# Reading Nanobody Swaps Against an Archaeal Nuclease-Like Domain

The target is the Phage-Barnase-EndoU-ColicinE5/D-RelE like nuclease 3 domain-containing protein, from Archaea.

Target sequence: MDIVFEINDRRGKKIFLTNKQEKHIITRHSDVKLENVRETIIDPLIIKKDKLDDDLNYYYKYDKIKKEYLLVVVKYLNGKGFILTSFYIKNIRK

Starting nanobody, numbered sequentially along the chain: QVQLVESGGGLVQAEGSLRLSCLVSGDTESAEIMGWYRQAPGKQREFVARITFGDYISYADSVRGRFTISKDNSKKTLYLQMGSLQPEDTAVYYCRLLLDEIYWGQGTQVTVSS

Computed backbone of the complex, before any changes:
Amino acid sequence: MDIVFEINDRRGKKIFLTNKQEKHIITRHSDVKLENVRETIIDPLIIKKDKLDDDLNYYYKYDKIKKEYLLVVVKYLNGKGFILTSFYIKNIRK
Amino acid sequence: QVQLVESGGGLVQAEGSLRLSCLVSGDTESAEIMGWYRQAPGKQREFVARITFGDYISYADSVRGRFTISKDNSKKTLYLQMGSLQPEDTAVYYCRLLLDEIYWGQGTQVTVSS
Repeated sequence: MDIVFEINDRRGKKIFLTNKQEKHIITRHSDVKLENVRETIIDPLIIKKDKLDDDLNYYYKYDKIKKEYLLVVVKYLNGKGFILTSFYIKNIRK
Repeated sequence: QVQLVESGGGLVQAEGSLRLSCLVSGDTESAEIMGWYRQAPGKQREFVARITFGDYISYADSVRGRFTISKDNSKKTLYLQMGSLQPEDTAVYYCRLLLDEIYWGQGTQVTVSS
């Protein structure tokens, strides 16, 4: 397992992006830049928890150039976070 | 507009098997996270299984080893293979799609008799 980057969330938990997940994001969402994924985790506009799936957290940050939000979906397991995917959306989920 | 339609539910004896399907229609090219949830009478809806486009799979502890989630992107279909079914698995099963919004199907009833 190759790690592309590792950062701490606002609680000090380590969040990882693996090479496999990076390839998935870039292949499916070619407009997503890893720098923006990193910045969204470090300085999110808002973090929402999934109401039914306790493991999932949704990080949002506004992109002024695209006029959309970058969503970064993080799965927390055993005190660590793993980035599952990232893509742009027009609105923050309710 | 995205629609999810579950099928494959029914009445089955304990220790039996069922295969649920969820057909996704509409614009779903970025369907990144799909899952199955269930709601038994008088209980809150609960997580069963989740799969990402990149095939990262998670299961609730209560179904691990008995249920298998899978997908067929070409058919836009999510599956749940349920084995070793027990009466406590009786519930309405819903598929869920995480996209620009969260989308739910109408559900399919699974009833497991002893």

Structures and outcomes here are all computed, the outcomes from interface scores; none was measured by experiment.

## Candidate 1: Arg50 to Asn, Gly54 to Phe

Is swapping the binder's Arg50 to Asn and Gly54 to Phe, both in CDR2, likely to be harmful to binding?

Result: No, the predicted effect is roughly neutral, and the starting design remains the current lead. Arg50 has a salt bridge with the target's Asp53 and packs on its Leu56; Asn50 keeps only a hydrogen bond to Asp53. Phe54 adds packing on the target's Lys20 and Gln21, where Gly54 makes only slight contact. The new packing may offset the lost charge pairing.

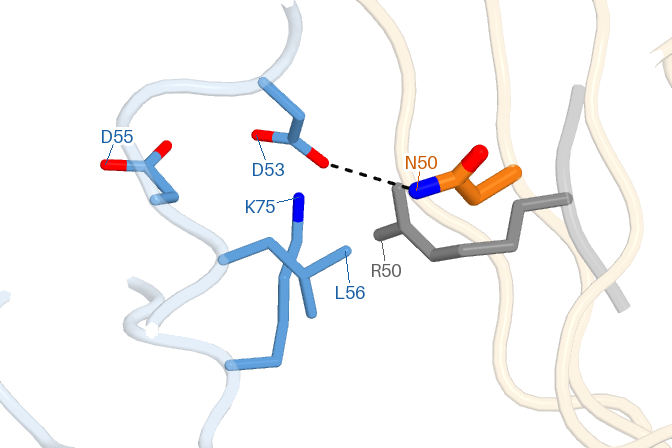
The binder's Arg50 to Asn swap near the target's Asp53, Asp55, Leu56 and Lys75, with the old side chain gray, the new one orange and the target's residues blue. In every panel, a dashed line is a polar contact in that particular model; the text counts only contacts that most of the models share.

## Candidate 2: Glu32 to Gln, Gly54 to Tyr

Is predicted binding impaired by changing Glu32 in CDR1 to Gln and Gly54 in CDR2 to Tyr?

Result: Yes, it is predicted to be impaired, and the lead stays. In the lead, Glu32 has a salt bridge with the target's Arg28 and hydrogen bonds to His24, His29 and Thr85. Gln is similar in size but uncharged, so losing the charge pairing probably hurts. The model settles on no reliable placement for this candidate, so its new contacts can't be read, nor can Tyr54's share be separated.

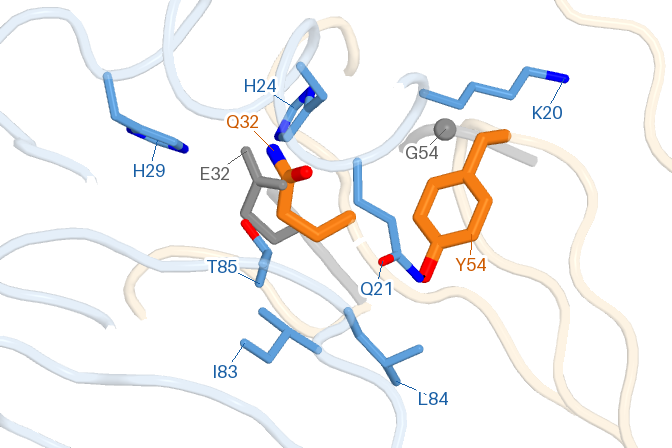
The binder's Glu32 to Gln and Gly54 to Tyr swaps, with the target's Lys20, Gln21, His24, His29, Ile83, Leu84 and Thr85.

## Candidate 3: Tyr56 to Leu, Glu101 to Asp

True or false: the candidate with Tyr56 to Leu in CDR2 and Glu101 to Asp in CDR3 is predicted to outperform the current lead.

Result: False; the two are predicted to tie, and the lead is unchanged. Tyr56 has no steady contact with the target, and Leu56 only grazes Lys75 and Leu84. Position 101 touches the target's Arg93 lightly before and after, with its negative charge intact. Neither swap disturbs much, which probably explains the tie.

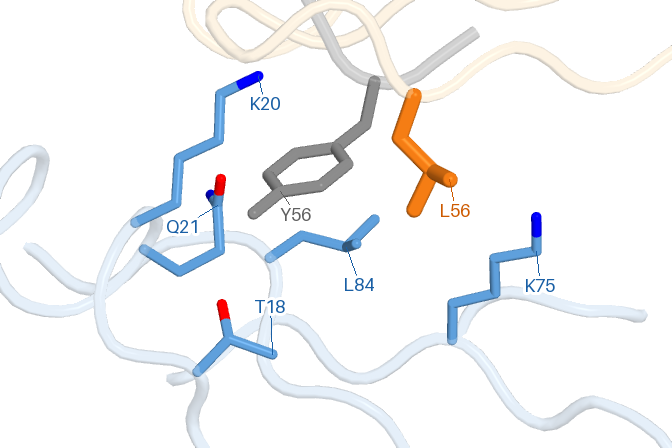
The binder's Tyr56 to Leu swap, with the target's Thr18, Lys20, Gln21, Lys75 and Leu84.

## Candidate 4: Glu101 to Arg, Ile102 to Asp

True or false: with Glu101 to Arg and Ile102 to Asp, both in CDR3, the nanobody is predicted to bind less tightly than the current lead.

Result: False; it is predicted to bind more tightly, and both swaps carry forward in a new lead. Ile102 packs on the target's Arg93, while Asp102 forms a salt bridge with it. Pairing opposite charges is the likely gain. Arg101 still touches Arg93 only lightly, though the two swaps were not tested apart.

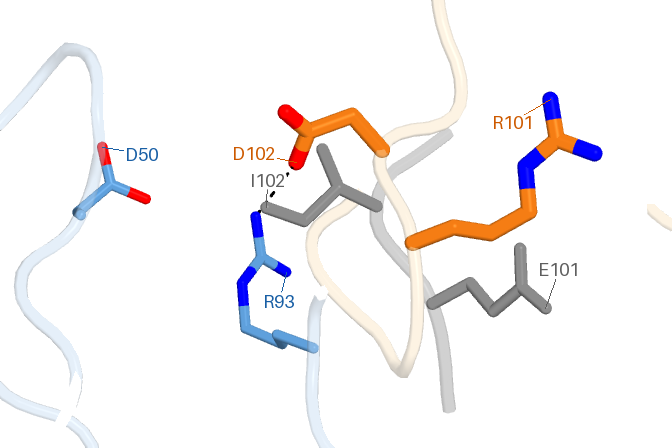
The binder's Ile102 to Asp and Glu101 to Arg swaps, with the target's Asp50 and Arg93.

## Candidate 5: Glu32 to Ile, Tyr56 to Asn

I'm curious whether Glu32 to Ile in CDR1 and Tyr56 to Asn in CDR2 leave the target bound more firmly than the current lead does, as predicted.

Result: No, less firmly by prediction, so the lead stays. Ile32 still packs on the target's Phe87 but gives up the salt bridge with Arg28 and the hydrogen bonds to His24, His29 and Thr85. A greasy side chain can't replace those polar contacts, a likely cause. Asn56 also loses Tyr56's packing on Lys75 and Leu84, so the blame may be shared.

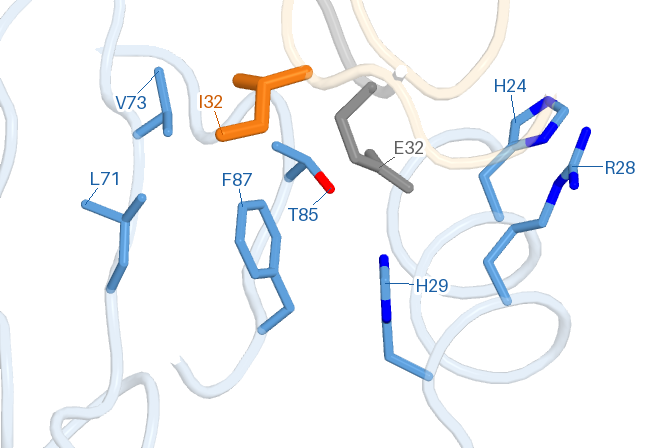
The binder's Glu32 to Ile swap, with the target's His24, Arg28, His29, Leu71, Val73, Thr85 and Phe87.

## Candidate 6: Arg50 to Lys, Leu99 to Ile

Is changing Arg50 in CDR2 to Lys and Leu99 in CDR3 to Ile likely to harm binding?

Result: Yes, it is predicted to be harmful, and the lead stays. Lys50 keeps the positive charge and the salt bridges with the target's Asp53 and Asp55. At position 99, however, the hydrogen bond from the binder's backbone to Arg93 disappears. That loss may matter more than the Lys swap, but the pair can't settle it.

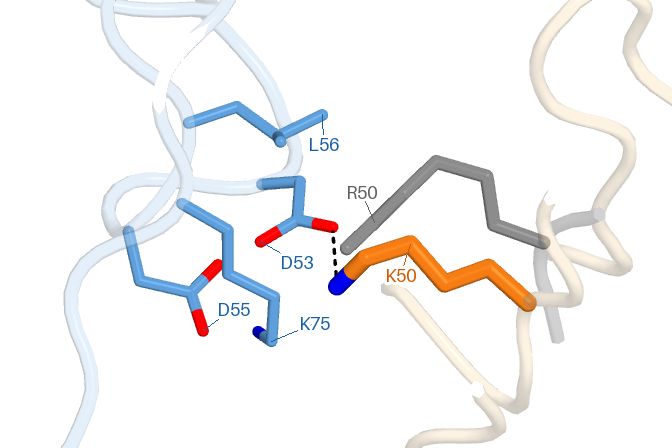
The binder's Arg50 to Lys swap, with the target's Asp53, Asp55, Leu56 and Lys75.

## Candidate 7: Glu32 to Trp, Asp102 to Gly

Is predicted binding impaired by Glu32 to Trp in CDR1 and Asp102 to Gly in CDR3?

Result: Yes, severely, according to the prediction; the lead stays. Both swaps remove a negative charge that pairs with a target arginine: Glu32 with Arg28, Asp102 with Arg93. Losing both is a probable cause. The model finds no dependable placement, so it is unclear what Trp32 or Gly102 would touch.

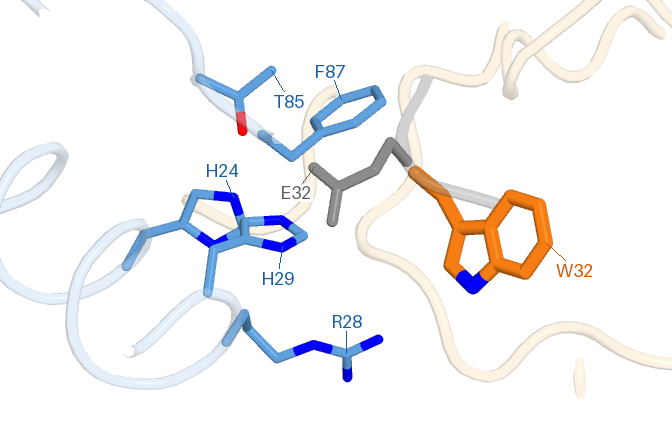
The binder's Glu32 to Trp swap, with the target's His24, Arg28, His29, Thr85 and Phe87.

## Candidate 8: Ser30 to Asn, Tyr56 to Asp

True or false: the candidate with Ser30 to Asn in CDR1 and Tyr56 to Asp in CDR2 is predicted to outperform the current lead.

Result: True, it is predicted to outperform it, and both swaps join the lead. Tyr56 packs on the target's Lys75 and Leu84; Asp56 keeps the Leu84 packing and forms a salt bridge with Lys75. That charge pairing is the likelier source of the gain, since Asn30 only brushes Arg28. The binder's Tyr37 loses its contacts with Asp53, evidently a bearable cost.

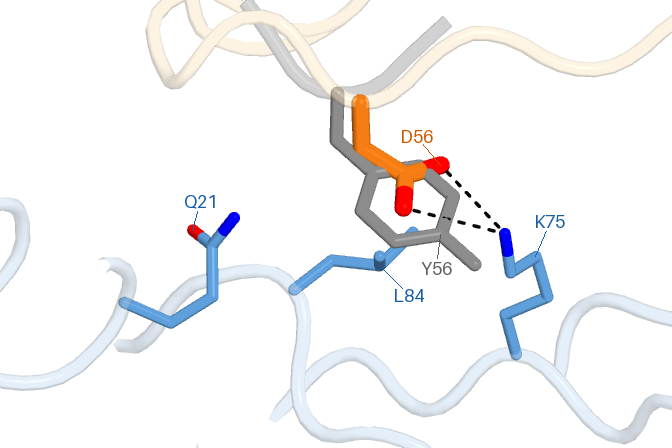
The binder's Tyr56 to Asp swap, with the target's Gln21, Lys75 and Leu84.

## Candidate 9: Ile33 to Val, Arg50 to Lys, Ser58 to Asp

True or false: with Ile33 to Val in CDR1, and Arg50 to Lys and Ser58 to Asp in CDR2, the nanobody is predicted to bind less tightly than the current lead.

Result: True, far less tightly by prediction; the lead stays. Asp58 gains a salt bridge with the target's Lys75, yet Lys50 drops the one with Asp55, and the shorter Val33 loses Ile33's packing on Val73. These losses seem too modest to explain so large a drop, and the three swaps can't be separated.

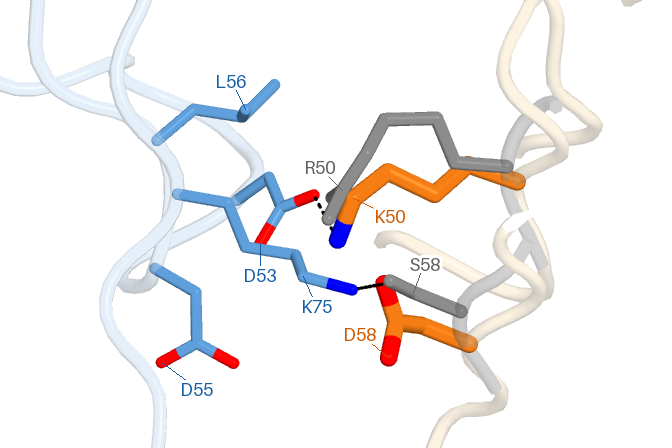
The binder's Arg50 to Lys and Ser58 to Asp swaps, with the target's Asp53, Asp55, Leu56 and Lys75.

## Candidate 10: Arg96 to Thr, Asp100 to Glu, Asp102 to Phe

I'd welcome your insight: do Arg96 to Thr, Asp100 to Glu and Asp102 to Phe, all in CDR3, leave the target bound more firmly than the current lead does, as predicted?

Result: No, the prediction is far less firm binding, and the lead stays. Arg96 has a salt bridge with the target's Asp50, and Asp102 has one with Arg93. Thr and Phe carry no charge to keep either, a likely reason for the drop. Asp100 only grazes Arg93, and Glu100 keeps its charge. No trustworthy placement emerges to show more.

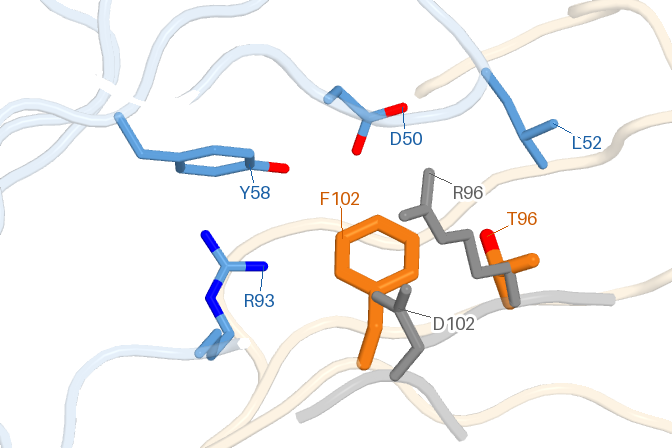
The binder's Asp102 to Phe and Arg96 to Thr swaps, with the target's Asp50, Leu52, Tyr58 and Arg93.

## Candidate 11: Thr28 to Lys, Leu99 to Ala

Is the pair Thr28 to Lys in CDR1 and Leu99 to Ala in CDR3 likely to be harmful to binding?

Result: No, it is predicted to be beneficial, and both swaps enter the lead. Position 99 holds the target's Arg93 through the binder's backbone, and that hydrogen bond survives with Ala. Lys28, like Thr28, has no steady contact. Asn30 gains packing on Phe87, but Arg50 loses its salt bridge with Asp55, so the contacts don't clearly explain the gain.

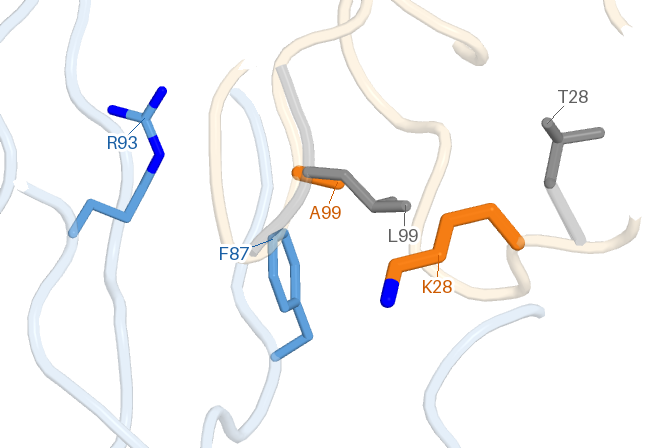
The binder's Leu99 to Ala and Thr28 to Lys swaps, with the target's Phe87 and Arg93.

## Candidate 12: Asn30 to Tyr, Phe53 to Tyr

Is predicted binding impaired by Asn30 to Tyr in CDR1 and Phe53 to Tyr in CDR2?

Result: No, it is predicted to be preserved, and the lead is unchanged. Tyr53 packs on the target's His24 and Arg28 just as Phe53 does; keeping the aromatic ring probably helps. Tyr30 trades Asn30's packing on Phe87 for light touches on Arg28 and His29.

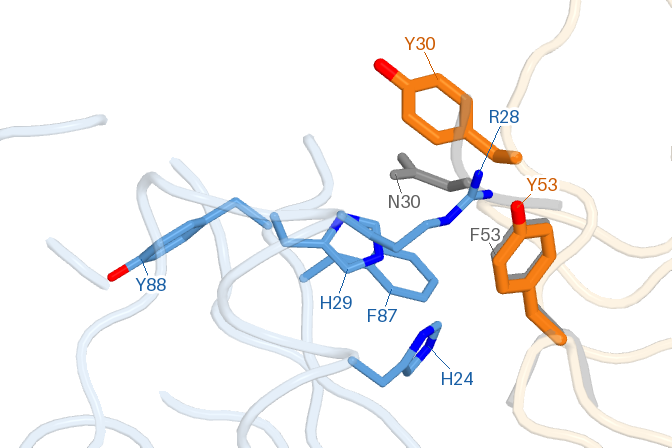
The binder's Phe53 to Tyr and Asn30 to Tyr swaps, with the target's His24, Arg28, His29, Phe87 and Tyr88.

## Candidate 13: Phe53 to His, Ala99 to Glu

True or false: the candidate with Phe53 to His in CDR2 and Ala99 to Glu in CDR3 is predicted to outperform the current lead.

Result: False; a tie is predicted, and the lead stays. His53, also aromatic, keeps the packing on the target's His24 and Arg28 and adds a hydrogen bond to Arg28. Glu99 keeps the backbone hydrogen bond to Arg93. Elsewhere, Gly54 loses its backbone hydrogen bond to Lys20, so gains and losses may cancel.

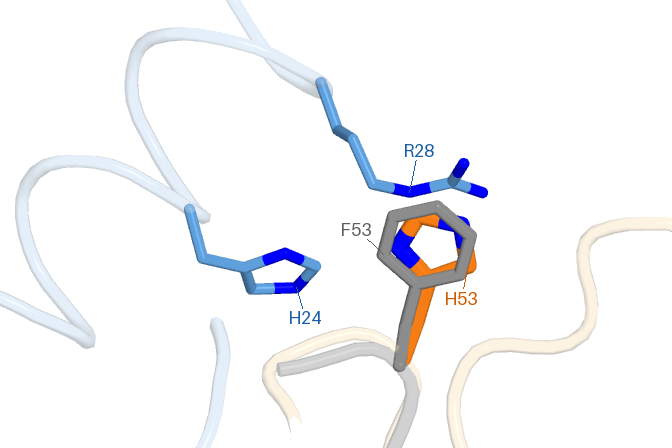
The binder's Phe53 to His swap, with the target's His24 and Arg28.

## Candidate 14: Leu98 to Ile, Asp100 to Asn, Asp102 to Gly

True or false: with Leu98 to Ile, Asp100 to Asn and Asp102 to Gly, all in CDR3, the nanobody is predicted to bind less tightly than the current lead.

Result: True, less tightly by prediction, so the lead stays. Gly102 has no side chain to replace Asp102's salt bridge with the target's Arg93, a likely part of the cost. Ile98 loses Leu98's packing on Tyr58 and Arg93, and Asn100 only grazes Ile89, where Asp100 packs. The three effects remain entangled.

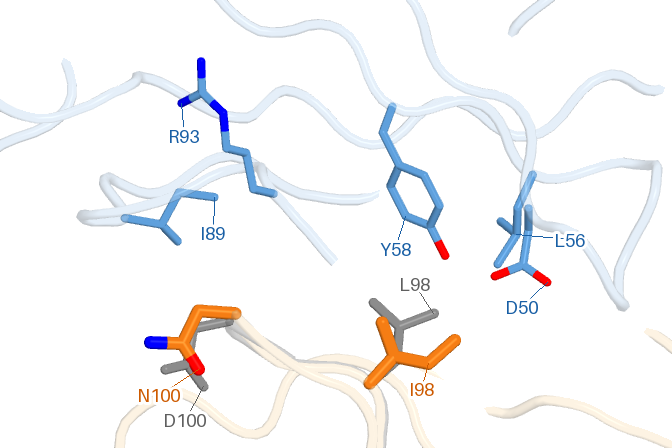
The binder's Leu98 to Ile and Asp100 to Asn swaps, with the target's Asp50, Leu56, Tyr58, Ile89 and Arg93.

## Candidate 15: Ala31 to Ile, Gly54 to Ser, Ser58 to Glu

I'm curious whether Ala31 to Ile in CDR1, with Gly54 to Ser and Ser58 to Glu in CDR2, leaves the target bound more firmly than the current lead does, as predicted.

Result: Yes, more firmly by prediction, and all three swaps carry forward. Ser54 keeps the backbone hydrogen bond to the target's Lys20, adds one to Gln21 and packs on His24. Glu58 turns Ser58's light touch on Lys75 into a salt bridge, despite sitting near the like-charged Asp55. These added polar contacts probably help; Ile31 has no steady contact.

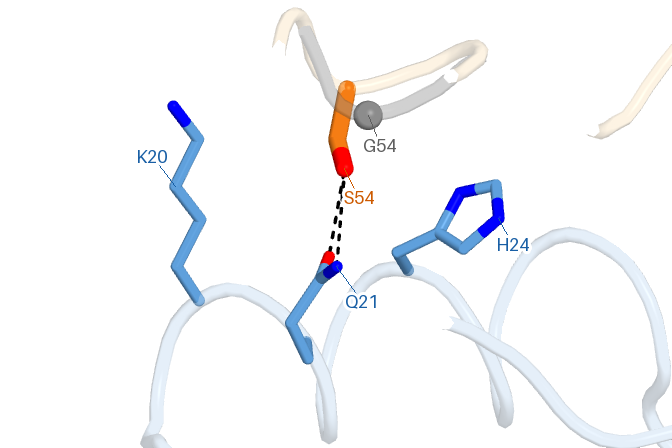
The binder's Gly54 to Ser swap, with the target's Lys20, Gln21 and His24.

## Candidate 16: Ile33 to Val, Leu98 to Phe

Is changing Ile33 in CDR1 to Val and Leu98 in CDR3 to Phe likely to harm binding?

Result: Yes, it is predicted to be harmful, and the lead stays. Val33 again loses the packing on the target's Val73, perhaps because it is smaller. Phe98 packs on Leu56, but Asp100 loses its packing on Ile89. Which swap costs more is unclear.

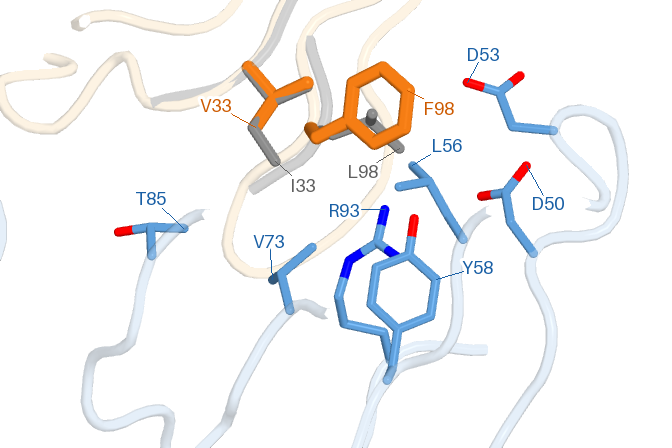
The binder's Leu98 to Phe and Ile33 to Val swaps, with the target's Asp50, Asp53, Leu56, Tyr58, Val73, Thr85 and Arg93.

## Candidate 17: Glu32 to Gly, Phe53 to Leu, Asp102 to Glu

Is predicted binding impaired by Glu32 to Gly in CDR1, Phe53 to Leu in CDR2 and Asp102 to Glu in CDR3?

Result: Yes, severely by prediction; the lead stays. Gly32 has no side chain to keep Glu32's hydrogen bonds to the target's His24, His29 and Thr85, which probably contributes. Leu53 gives up the aromatic ring, while Glu102 keeps the negative charge. With no reliable placement, the shares can't be divided.

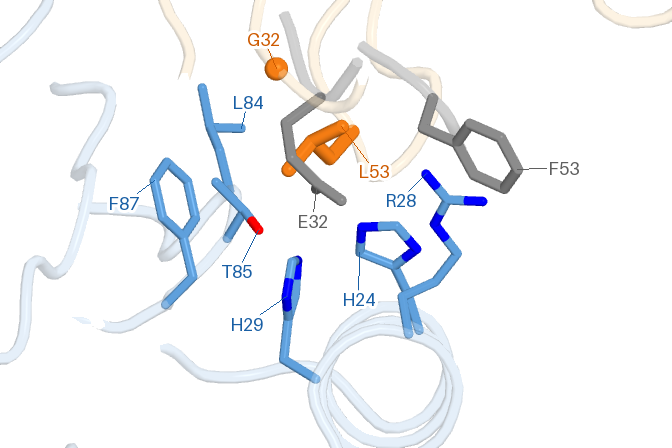
The binder's Glu32 to Gly and Phe53 to Leu swaps, laid onto the earlier design's pose, with the target's His24, Arg28, His29, Leu84, Thr85 and Phe87.

## Candidate 18: Asp56 to Phe, Leu98 to Phe

True or false: the candidate with Asp56 to Phe in CDR2 and Leu98 to Phe in CDR3 is predicted to outperform the current lead.

Result: False, it is predicted to fall far short, and the lead stays. Phe56 still packs on the target's Leu84 but cannot keep Asp56's salt bridge with Lys75, a likely cost. Phe98 packs on more of the target, including Tyr58, Val73 and Phe87, so the contact list alone doesn't explain the size of the drop.

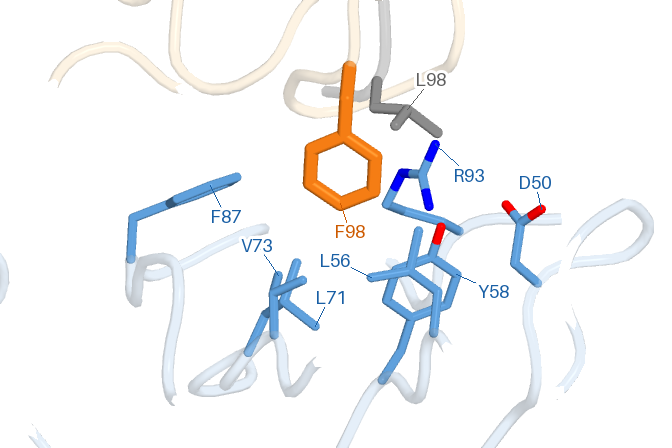
The binder's Leu98 to Phe swap, with the target's Asp50, Leu56, Tyr58, Leu71, Val73, Phe87 and Arg93.

## The overall best

The best design is candidate 15, predicted to bind far better than the starting nanobody. It carries Lys28, Asn30, Ile31, Ser54, Asp56, Glu58, Ala99, Arg101 and Asp102.

Final sequence: QVQLVESGGGLVQAEGSLRLSCLVSGDKENIEIMGWYRQAPGKQREFVARITFSDDIEYADSVRGRFTISKDNSKKTLYLQMGSLQPEDTAVYYCRLLADRDYWGQGTQVTVSS

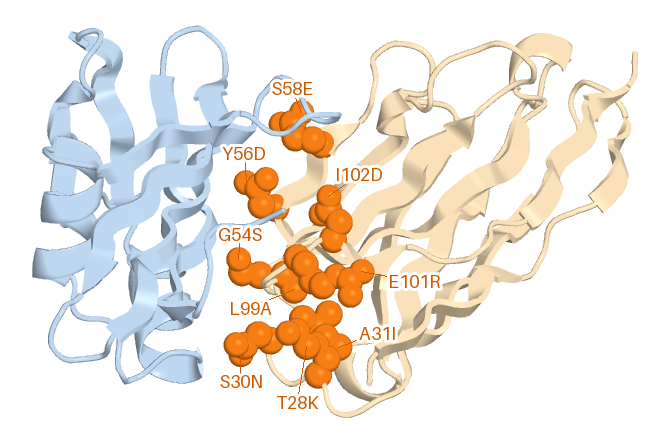
The whole final complex, with the target pale blue, the binder pale orange and the side chains that differ from the start shown as orange spheres.

## What this target wants from a binder

The predictions favor matching charge to charge. Binder position 32 wants Glu, facing the target's Arg28, His24, His29 and Thr85: Gln, Ile, Trp and Gly all fare worse, though always alongside other swaps. Position 102 favors Asp against Arg93; Gly and Phe appear only in losing combinations, as does Glu, whose own effect is untested. Acids at 56 and 58 suit Lys75, but Asp58 appears in a poor trio, so a salt bridge there guarantees nothing.

Arg96 and Arg50 face the target's acidic Asp50, Asp53 and Asp55. Keeping Arg at both is the safer choice, though Asn50 ties in one pair and the Lys50 results are confounded.

Among the less polar positions, Ile33 is favored over Val and Leu98 over Ile or Phe, again only from combined swaps. Position 53 accepts Phe, Tyr or His, which suggests an aromatic ring; Leu is doubtful. Small Ser suits position 54. Position 99 works mainly through its backbone, so Ala serves and Glu is tolerated, while Ile coincides with losing the bond to Arg93.

What to avoid, then, is stripping charge from 32 or 102, or trading the salt bridge at 56 for greasy bulk. Added packing alone does not ensure a better prediction.